# Substitutions in a nanobody designed against methylglyoxal synthase

The starting design is a 113-residue nanobody (VHH) that sits against a mostly helical patch of methylglyoxal synthase from a Marinimicrobia bacterium. All structures and binding outcomes here are computed, with nothing measured experimentally.

Target sequence: MNNKKSLALVAHNNKKIDMVQFCVEHYKKLKNYELFATDGTADAIRKVCPTLKINRIGHGPDGGDVHISYNILEDKFDALLFFIDTQTAHGHEHDIQTLIRTCATKNIPFALNTSTARIVIDGLKQALPK

Starting nanobody: QVQLVESGGGLVQPGRSLRLSCAASGYVASFAPRAWYRQAPGKQRELVASIDLDDITKYADSVKGRFTISRDNGKNTVYLQMNSLKPEDTAVYYCNVYSGIYWGQGTQVTVSS

This is the structural model for those sequences.
């Protein structure tokens, strides 16, 4: 708790498979994080990685972004992994910009794809019991 | 972008053994969950054996003690050793990875005199 970094996991529907594959690939590393995910993302991960402990963030038409932004402003997350679908028009384009701005304001790392997410989780300093 | 190719099926007599292989082309994580399913004519596809992220295996009651699932993460391959085969094991056998995200095309196993 006091020594674990917190990681928020979010994926657009067409990217949930990518998030699941990422969680499987980095399973052992992700066990060292306190994980948070929106309801849909958490469900997708649990179907394949049932032993990962994931704390749920709320969900609604725009509610996932609001809950994530709020928790970033409250210093709840050390990094954000938000796998976005850039090929389909969404009602969430302004919400993506809001999350990016919030992460920049709070100076937390964020990743919009799997390549960057790997760098983020490899680069975050994990606190270990002394 | 993962394709799964099953091999090792065929026609065998009751009591004999077969070993099925499922090789993946493309990237699959070392700890990816793997499973074998089968579908007999006129029946629903059923789980035969699975191996999870922690190497814990599960088997259908009808195959326990006769079938063994294993994997070789270095070869990106999962196996099903099928011993003491019975006519009731006749089916098309399918592998999957990531709990059903990717499926193979199937290999026929026929157990008949």
């Amino acid at each position: 708790m006091n020594n674990k970094k917190s990681l928020a996991l979010v994926a657009h529907n067409n990217k949930k498979i990518d998030m699941v594959q990422f969680c499987v690939e980095h399973y052992k590393k992700l066990k060292n994080y306190e994980l948070f995910a929106t309801d849909g993302t958490a469900d997708a991960i649990r179907k394949v990685c049932p032993t990962l402990k994931i704390n749920r963030i709320g969900h609604g038409p725009d509610g996932g972004d609001v809950h994530i932004s709020y928790n970033i402003l409250e210093d709840k997350f050390d990094a954000l992994l938000f796998f976005i679908d850039t090929q389909t028009a969404h009602g969430h384009e302004h919400d993506i910009q809001t999350l990016i701005r919030t992460c920049a304001t709070k100076n937390i790392p964020f990743a919009l794809n799997t390549s960057t997410a790997r760098i983020v989780i490899d680069g975050l300093k994990q606190a270990l019991p002394k | 972008q993962v394709q799964l190719v099953e091999s090792g099926g065929g026609l065998v007599q009751p009591g004999r053994s077969l070993r099925l292989s499922c090789a993946a082309s493309g990237y699959v994580a070392s700890f990816a969950p793997r499973a074998w399913y089968r579908q007999a004519p006129g029946k629903q596809r059923e789980l035969v054996a699975s191996i999870d992220l922690d190497d814990i295996t599960k088997y259908a009651d009808s195959v326990k003690g006769r079938f063994t699932i294993s994997r070789d993460n270095g070869k990106n391959t999962v196996y099903l050793q099928m011993n003491s085969l019975k006519p009731e094991d006749t089916a098309v056998y399918y592998c999957n990875v990531y709990s059903g995200i990717y499926w193979g095309q199937g290999t026929q196993v026929t157990v008949s005199s």

Numbering runs sequentially along each chain and follows no antibody scheme. In CDR1, the binder's Tyr27 hydrogen-bonds to target Glu25, Ala29 rests on target Val24 and Glu25, and Pro33 meets target Val48. In CDR2, Leu53 lies against target Val24, Tyr27 and Cys49, while Asp54 hydrogen-bonds to that same tyrosine. In CDR3, Tyr98 covers target Gln21, Val24 and Val48, Ser99 touches target Val48, and Ile101 reaches target Ile17.

Every substitution is in the binder, and each round is compared with the parent, meaning the best design so far.

## Round 1: p.Tyr27Pro/p.Leu53Trp/p.Tyr98Arg/p.Ser99Lys

Predicted affinity decreases sharply. The variant has no reliable pose, so its contacts are unknown. Proline cannot supply tyrosine's hydrogen bond to target Glu25, tryptophan may crowd the Leu53 site, and positive charges replace the residues beside hydrophobic target Val48. Any of these could contribute, and the starting design remains the parent.

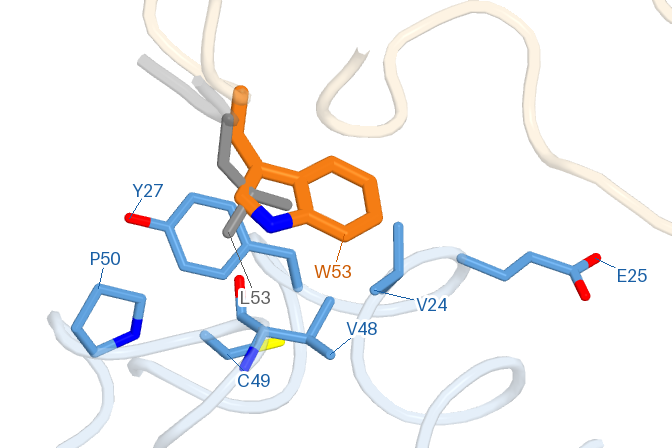
The p.Leu53Trp substitution, overlaid on the parent's pose near target Val24, Tyr27 and Cys49, with the old side chain gray, the new one orange and target residues blue. Only one of the repeated predictions is pictured each time, with dashes for its possible hydrogen bonds; the text goes by what most predictions agree on, which may be fewer bonds.

## Round 2: p.Ala29Phe/p.Phe31Leu/p.Ser99Tyr/p.Ile101Asp

This variant is expected to be a much weaker binder, and it is dropped. It cannot be placed on the target with confidence. Rings replace small contact residues at 29 and 99, while position 31, which only grazed target Val24, loses its ring. Aspartate is also an unlikely partner for target Ile17, previously met by Ile101.

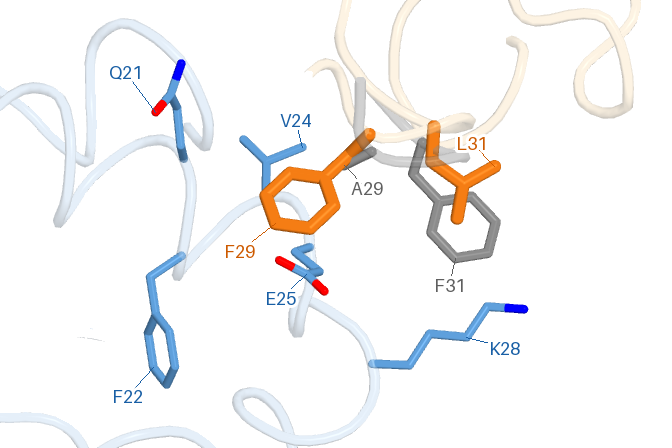
The p.Ala29Phe/p.Phe31Leu pair, overlaid on the parent's pose near target Val24, Glu25 and Lys28.

## Round 3: p.Tyr27Asn/p.Leu53Met

Predicted affinity increases, and this becomes the parent. Binder position 27 trades its hydrogen bond to target Glu25 for backbone and side-chain hydrogen bonds with target Gln21. Met53 keeps leucine's partners, target Val24, Tyr27 and Cys49, with a more flexible hydrophobic chain.

Nearby, binder Phe31 settles onto target Val24 and Glu25 as Ala29 leaves Val24. CDR1 may be seating itself better, though the two substitutions cannot be credited separately.

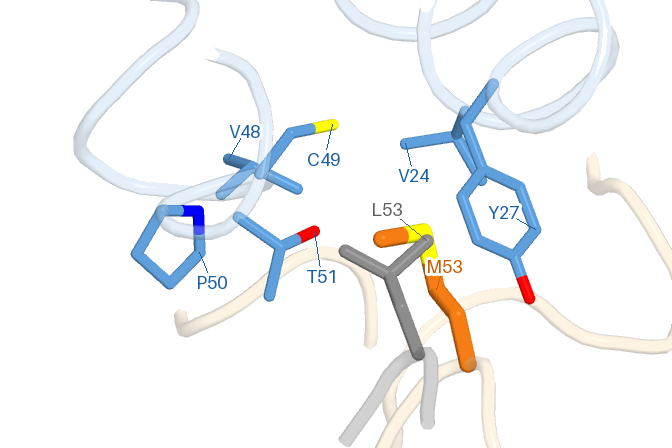
The p.Leu53Met substitution among target Val24, Tyr27 and Cys49.

## Round 4: p.Phe31His/p.Tyr102Phe

The pair is expected to make a stronger binder, and both substitutions carry forward. Like phenylalanine, His31 lies against target Val24, Glu25 and Tyr27, but its ring nitrogen also allows a hydrogen bond to the Val24 backbone. Phe102 keeps the tyrosine's contact with target Ile17 while shedding a hydroxyl, which may suit that nonpolar neighbor. Either change could account for the gain.

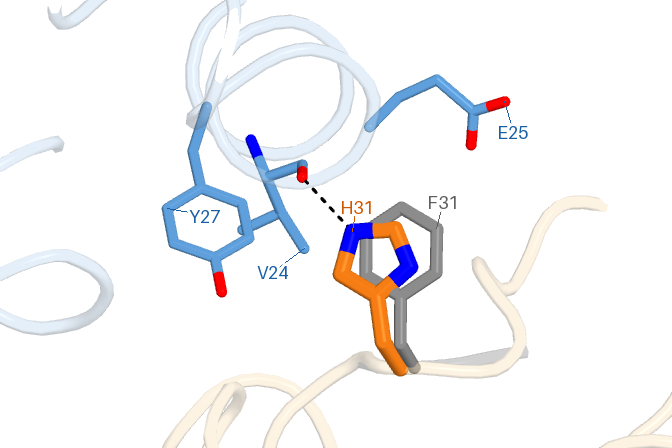
The p.Phe31His substitution beside target Val24, Glu25 and Tyr27.

## Round 5: p.Asn27Asp/p.Pro33Ala/p.Asp54Gln/p.Tyr98Arg

A large decrease in predicted affinity rules this set out. No dependable complex emerges. The substitutions alter the binder's hydrogen-bonding partners for target Gln21 and Tyr27, and remove the proline and tyrosine rings that cover target Val48. Losing that nonpolar cover is one plausible cause.

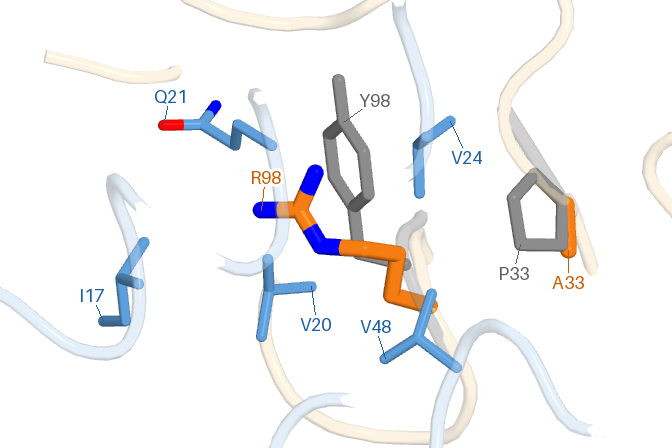
The p.Pro33Ala/p.Tyr98Arg pair, overlaid on the parent's pose near target Gln21, Val24 and Val48.

## Round 6: p.Asn27Gln/p.Asp54Gln/p.Tyr98Thr/p.Ser99Trp

The result is expected to be a far weaker binder, so the parent stands. The pose is too uncertain to interpret. Threonine is probably too short to span target Gln21, Val24 and Val48 as Tyr98 does, and tryptophan needs much more room than Ser99. The longer side chains at 27 and 54 might also disturb the existing hydrogen bonds.

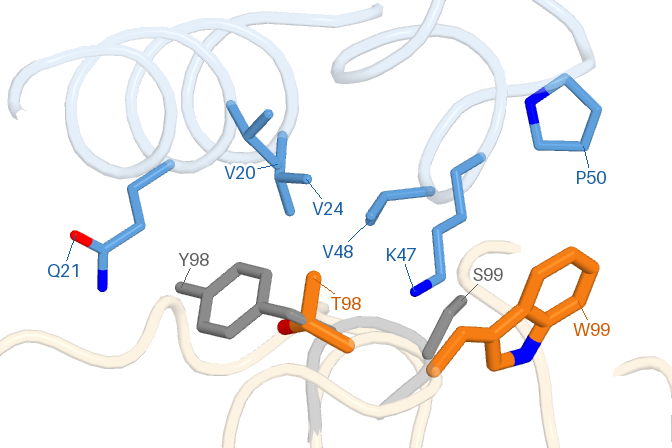
The p.Tyr98Thr/p.Ser99Trp pair, overlaid on the parent's pose near target Gln21, Val24 and Val48.

## Round 7: p.Tyr98Leu/p.Ser99Tyr

Predicted affinity falls steeply, and neither substitution is kept. Leu98 still touches target Gln21 and Val48 but no longer reaches Val24. Tyr99 meets only target Val48, as serine did. Moving the aromatic ring along by one residue apparently fails to replace the coverage that Tyr98 provides.

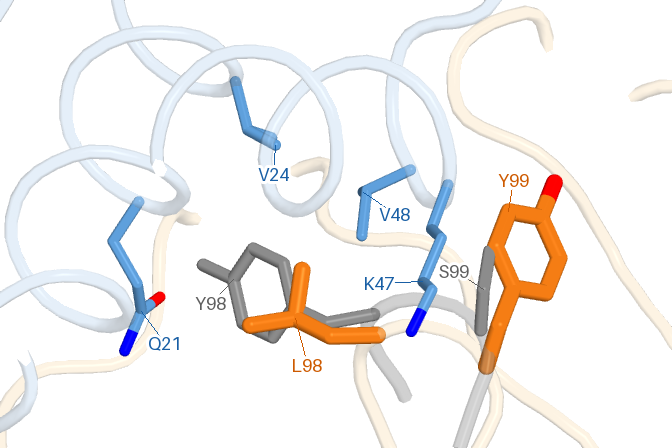
The p.Tyr98Leu/p.Ser99Tyr pair with target Gln21, Val24 and Val48.

## Round 8: p.Pro33Ser/p.Tyr98His/p.Ser99Ala/p.Ile101Leu

Here predicted affinity decreases greatly, leaving the parent unchanged. There is no trustworthy pose to inspect. In the parent, these residues cover target Val48, Val24, Gln21, Val20 and Ile17. Serine at 33 and histidine at 98 make the binder's face smaller and more polar, which probably suits this largely hydrophobic strip poorly.

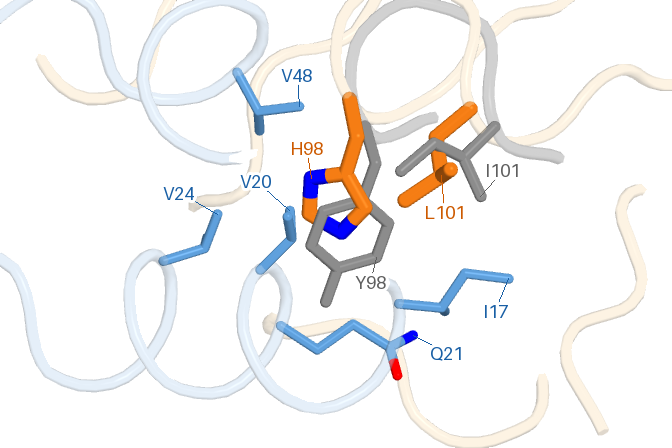
The p.Tyr98His/p.Ile101Leu pair near target Ile17, Val20, Val24 and Val48.

## Round 9: p.Pro33Leu/p.Met53Phe/p.Asp54Val/p.Phe102Trp

This combination is expected to bind much more weakly and is discarded. Its position on the target is unresolved. Bulkier residues replace those facing target Val48, Cys49 and Ile17, and valine cannot reproduce Asp54's hydrogen bond to target Tyr27. Extra hydrophobic bulk may be of little use if its shape does not fit.

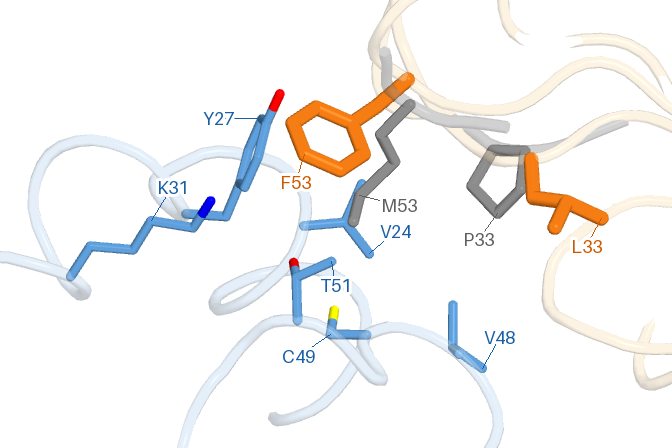
The p.Pro33Leu/p.Met53Phe pair, overlaid on the parent's pose near target Val24, Tyr27, Val48 and Cys49.

## Round 10: p.His31Pro/p.Pro33Tyr/p.Asp54Lys/p.Tyr98Leu

Again the parent stays, as predicted affinity drops heavily. No convincing binding arrangement is found. Proline cannot donate His31's hydrogen bond to target Val24, and relocating a proline could reshape CDR1. Lys54 reverses the charge beside target Tyr27, while Leu98 removes the ring that spans the target's valines.

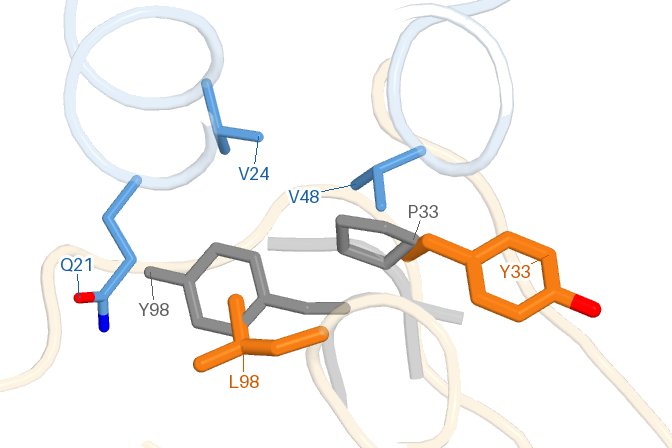
The p.Pro33Tyr/p.Tyr98Leu pair, overlaid on the parent's pose near target Gln21, Val24 and Val48.

## Round 11: p.Ala32Trp/p.Met53Phe

These two are expected to give a far weaker binder and go no further. The model offers no firm pose. Binder Ala32 only brushes target Val24, but that need not mean there is room for tryptophan. Phenylalanine may also be too rigid where Met53 fits among target Val24, Tyr27 and Cys49, consistent with every aromatic tried at 53 belonging to a poor variant.

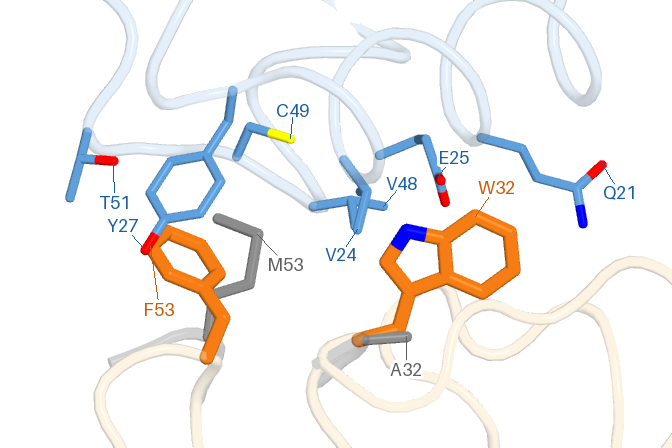
The p.Ala32Trp/p.Met53Phe pair, overlaid on the parent's pose near target Val24, Tyr27 and Cys49.

## Round 12: p.His31Ala/p.Ser99Tyr

Predicted affinity decreases by a wide margin, so the parent is retained. Ala31 hardly reaches target Val24, giving up histidine's hydrogen bond and its contacts with target Glu25 and Tyr27. Binder Ala29 regains Val24, and Tyr99 simply inherits serine's contact with target Val48. The missing ring at 31 is a likely cause, although Tyr99 also appears only in poor variants.

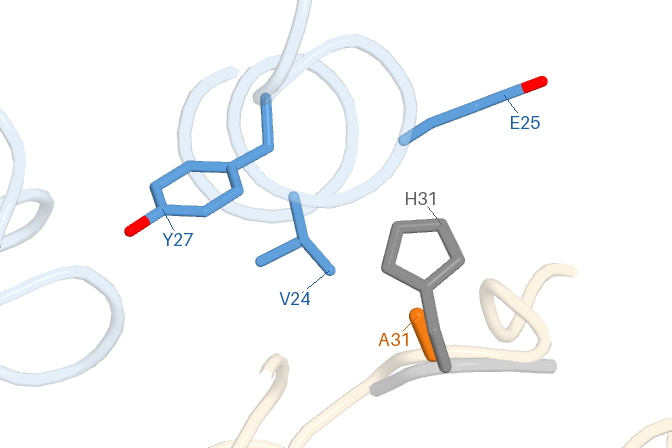
The p.His31Ala substitution beside target Val24, Glu25 and Tyr27.

## Round 13: p.Pro33Asp/p.Ile101Leu

A much weaker binder is expected from this pair, which is set aside. Asp33 largely loses proline's contact with target Val48 and brings a charge near that nonpolar residue. Leu101 keeps target Val20 but loses Ile17, suggesting that even the position of a side chain's branch may matter here.

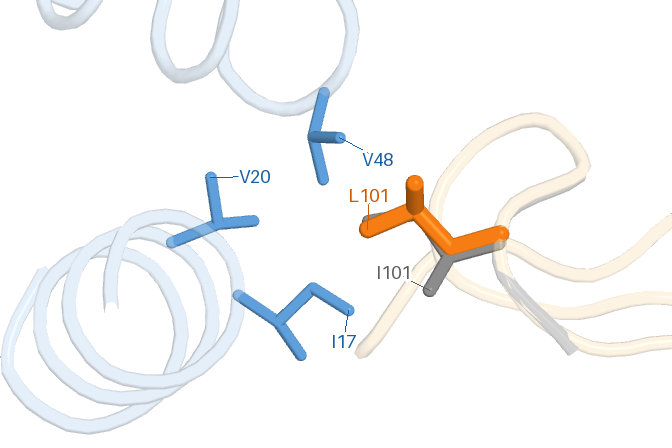
The p.Ile101Leu substitution with target Ile17, Val20 and Val48.

## Round 14: p.Ile101Phe/p.Phe102Ala

Predicted affinity decreases substantially, and the parent holds. Phe101 keeps target Ile17 and Val20 and adds Val48, whereas Ala102 loses Ile17 and makes no stable contact. Binder Tyr98 picks up target Ile17 and Val20, and Ser99 exchanges target Val48 for a backbone hydrogen bond with target Lys47.

The contacts alone do not explain so large a loss. The rearrangement may reflect a less favorable fit of CDR3.

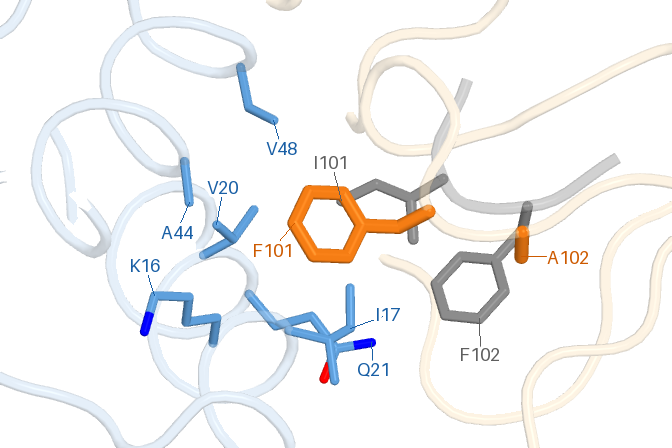
The p.Ile101Phe/p.Phe102Ala pair near target Ile17, Val20 and Val48.

## Round 15: p.Asn27Ala/p.Tyr98Trp/p.Ser99Asn/p.Ile101Thr

This set is expected to be a far weaker binder and is not carried forward. Its pose is unreliable. Alanine removes the amide near target Gln21, threonine offers less nonpolar surface to target Ile17 and Val20, and both replacements beside target Val48 are larger. Keeping position 98 aromatic is not enough in this combination.

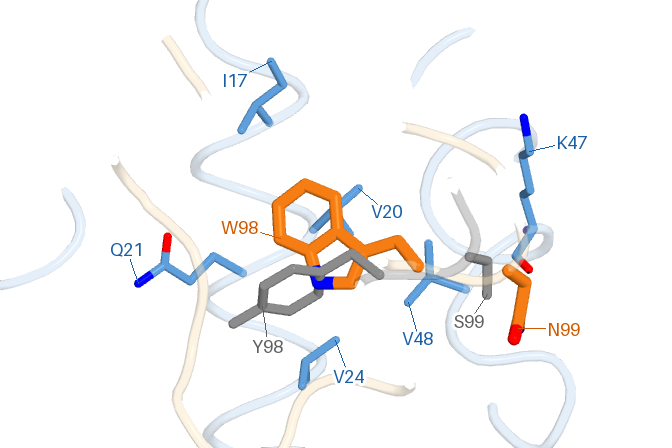
The p.Tyr98Trp/p.Ser99Asn pair near target Gln21, Val24 and Val48.

## Round 16: p.Ala29Ser/p.Ser30Gln/p.His31Tyr/p.Asp54Glu

With these four, predicted affinity increases, giving a new parent. Where alanine made only glancing contact, Ser29 rests against target Glu25 and hydrogen-bonds to it. Gln30 just grazes that glutamate, which serine did not steadily reach.

Tyr31 gives up histidine's contact and hydrogen bond with target Val24, keeps target Glu25 and Tyr27, and extends to target Lys28. Glu54 loses aspartate's hydrogen bond to target Tyr27, but lies against that residue and forms a salt bridge with target Lys31. Better pairing with this charged edge probably helps, though no substitution is isolated.

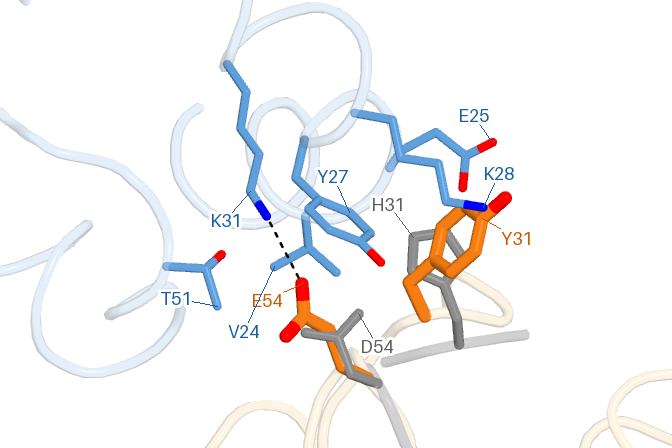
The p.His31Tyr/p.Asp54Glu pair with target Glu25, Tyr27, Lys28 and Lys31.

## Round 17: p.Tyr98Met/p.Ile101Phe

The variant is expected to be a much weaker binder, so the parent is kept. Met98 retains target Gln21 and gains Val20, but loses Val24 and Val48. Phe101 adds target Val48 to its Ile17 contact.

CDR1 changes too. Binder Ser29 gains target Val24 and a backbone hydrogen bond with Gln21, but no longer rests on Glu25. Binder Asn27 loses a hydrogen bond to target Gln21, and Tyr31 leaves target Tyr27. Altering CDR3 seems to unsettle the neighboring loop.

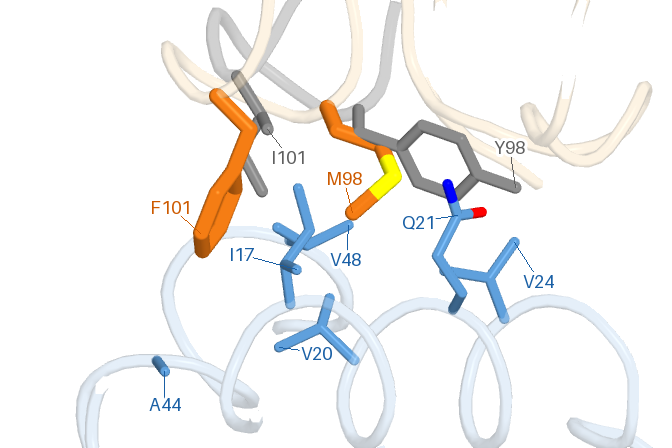
The p.Tyr98Met/p.Ile101Phe pair near target Ile17, Val20, Val24 and Val48.

## The overall best design and what the target wants

The round 16 design is the best, with a confidently modelled interface and far higher predicted affinity than the start. It carries p.Tyr27Asn/p.Ala29Ser/p.Ser30Gln/p.Phe31Tyr/p.Leu53Met/p.Asp54Glu/p.Tyr102Phe.

Final sequence: QVQLVESGGGLVQPGRSLRLSCAASGNVSQYAPRAWYRQAPGKQRELVASIDMEDITKYADSVKGRFTISRDNGKNTVYLQMNSLKPEDTAVYYCNVYSGIFWGQGTQVTVSS

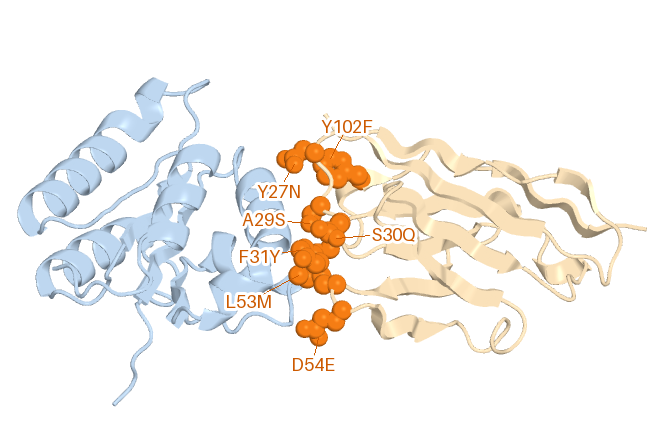
The final complex, with the target pale blue, the binder pale orange and side chains that differ from the start shown as orange spheres.

The predictions favor closely fitted cover for the target's hydrophobic residues. Binder Tyr98 spans target Gln21, Val24 and Val48, with compact Pro33 and Ser99 also on Val48. Binder Ile101 and Phe102 cover target Ile17, and a nonaromatic hydrophobic residue at 53, here methionine, fits target Val24, Tyr27 and Cys49.

Around that center, they favor matched polar partners: binder Asn27 for target Gln21, Ser29 for target Glu25, and an acidic residue at 54, with glutamate reaching target Lys31. An aromatic ring at binder position 31 lies along target Glu25 and Tyr27.

Since substitutions always came in groups, the warnings are patterns and do not prove individual effects. The predictions argue against replacing binder Pro33, Tyr98, Ser99 or Ile101, removing the ring at 31 or 102, putting large rings at 32 or 53, and placing charges against the target's hydrophobic center.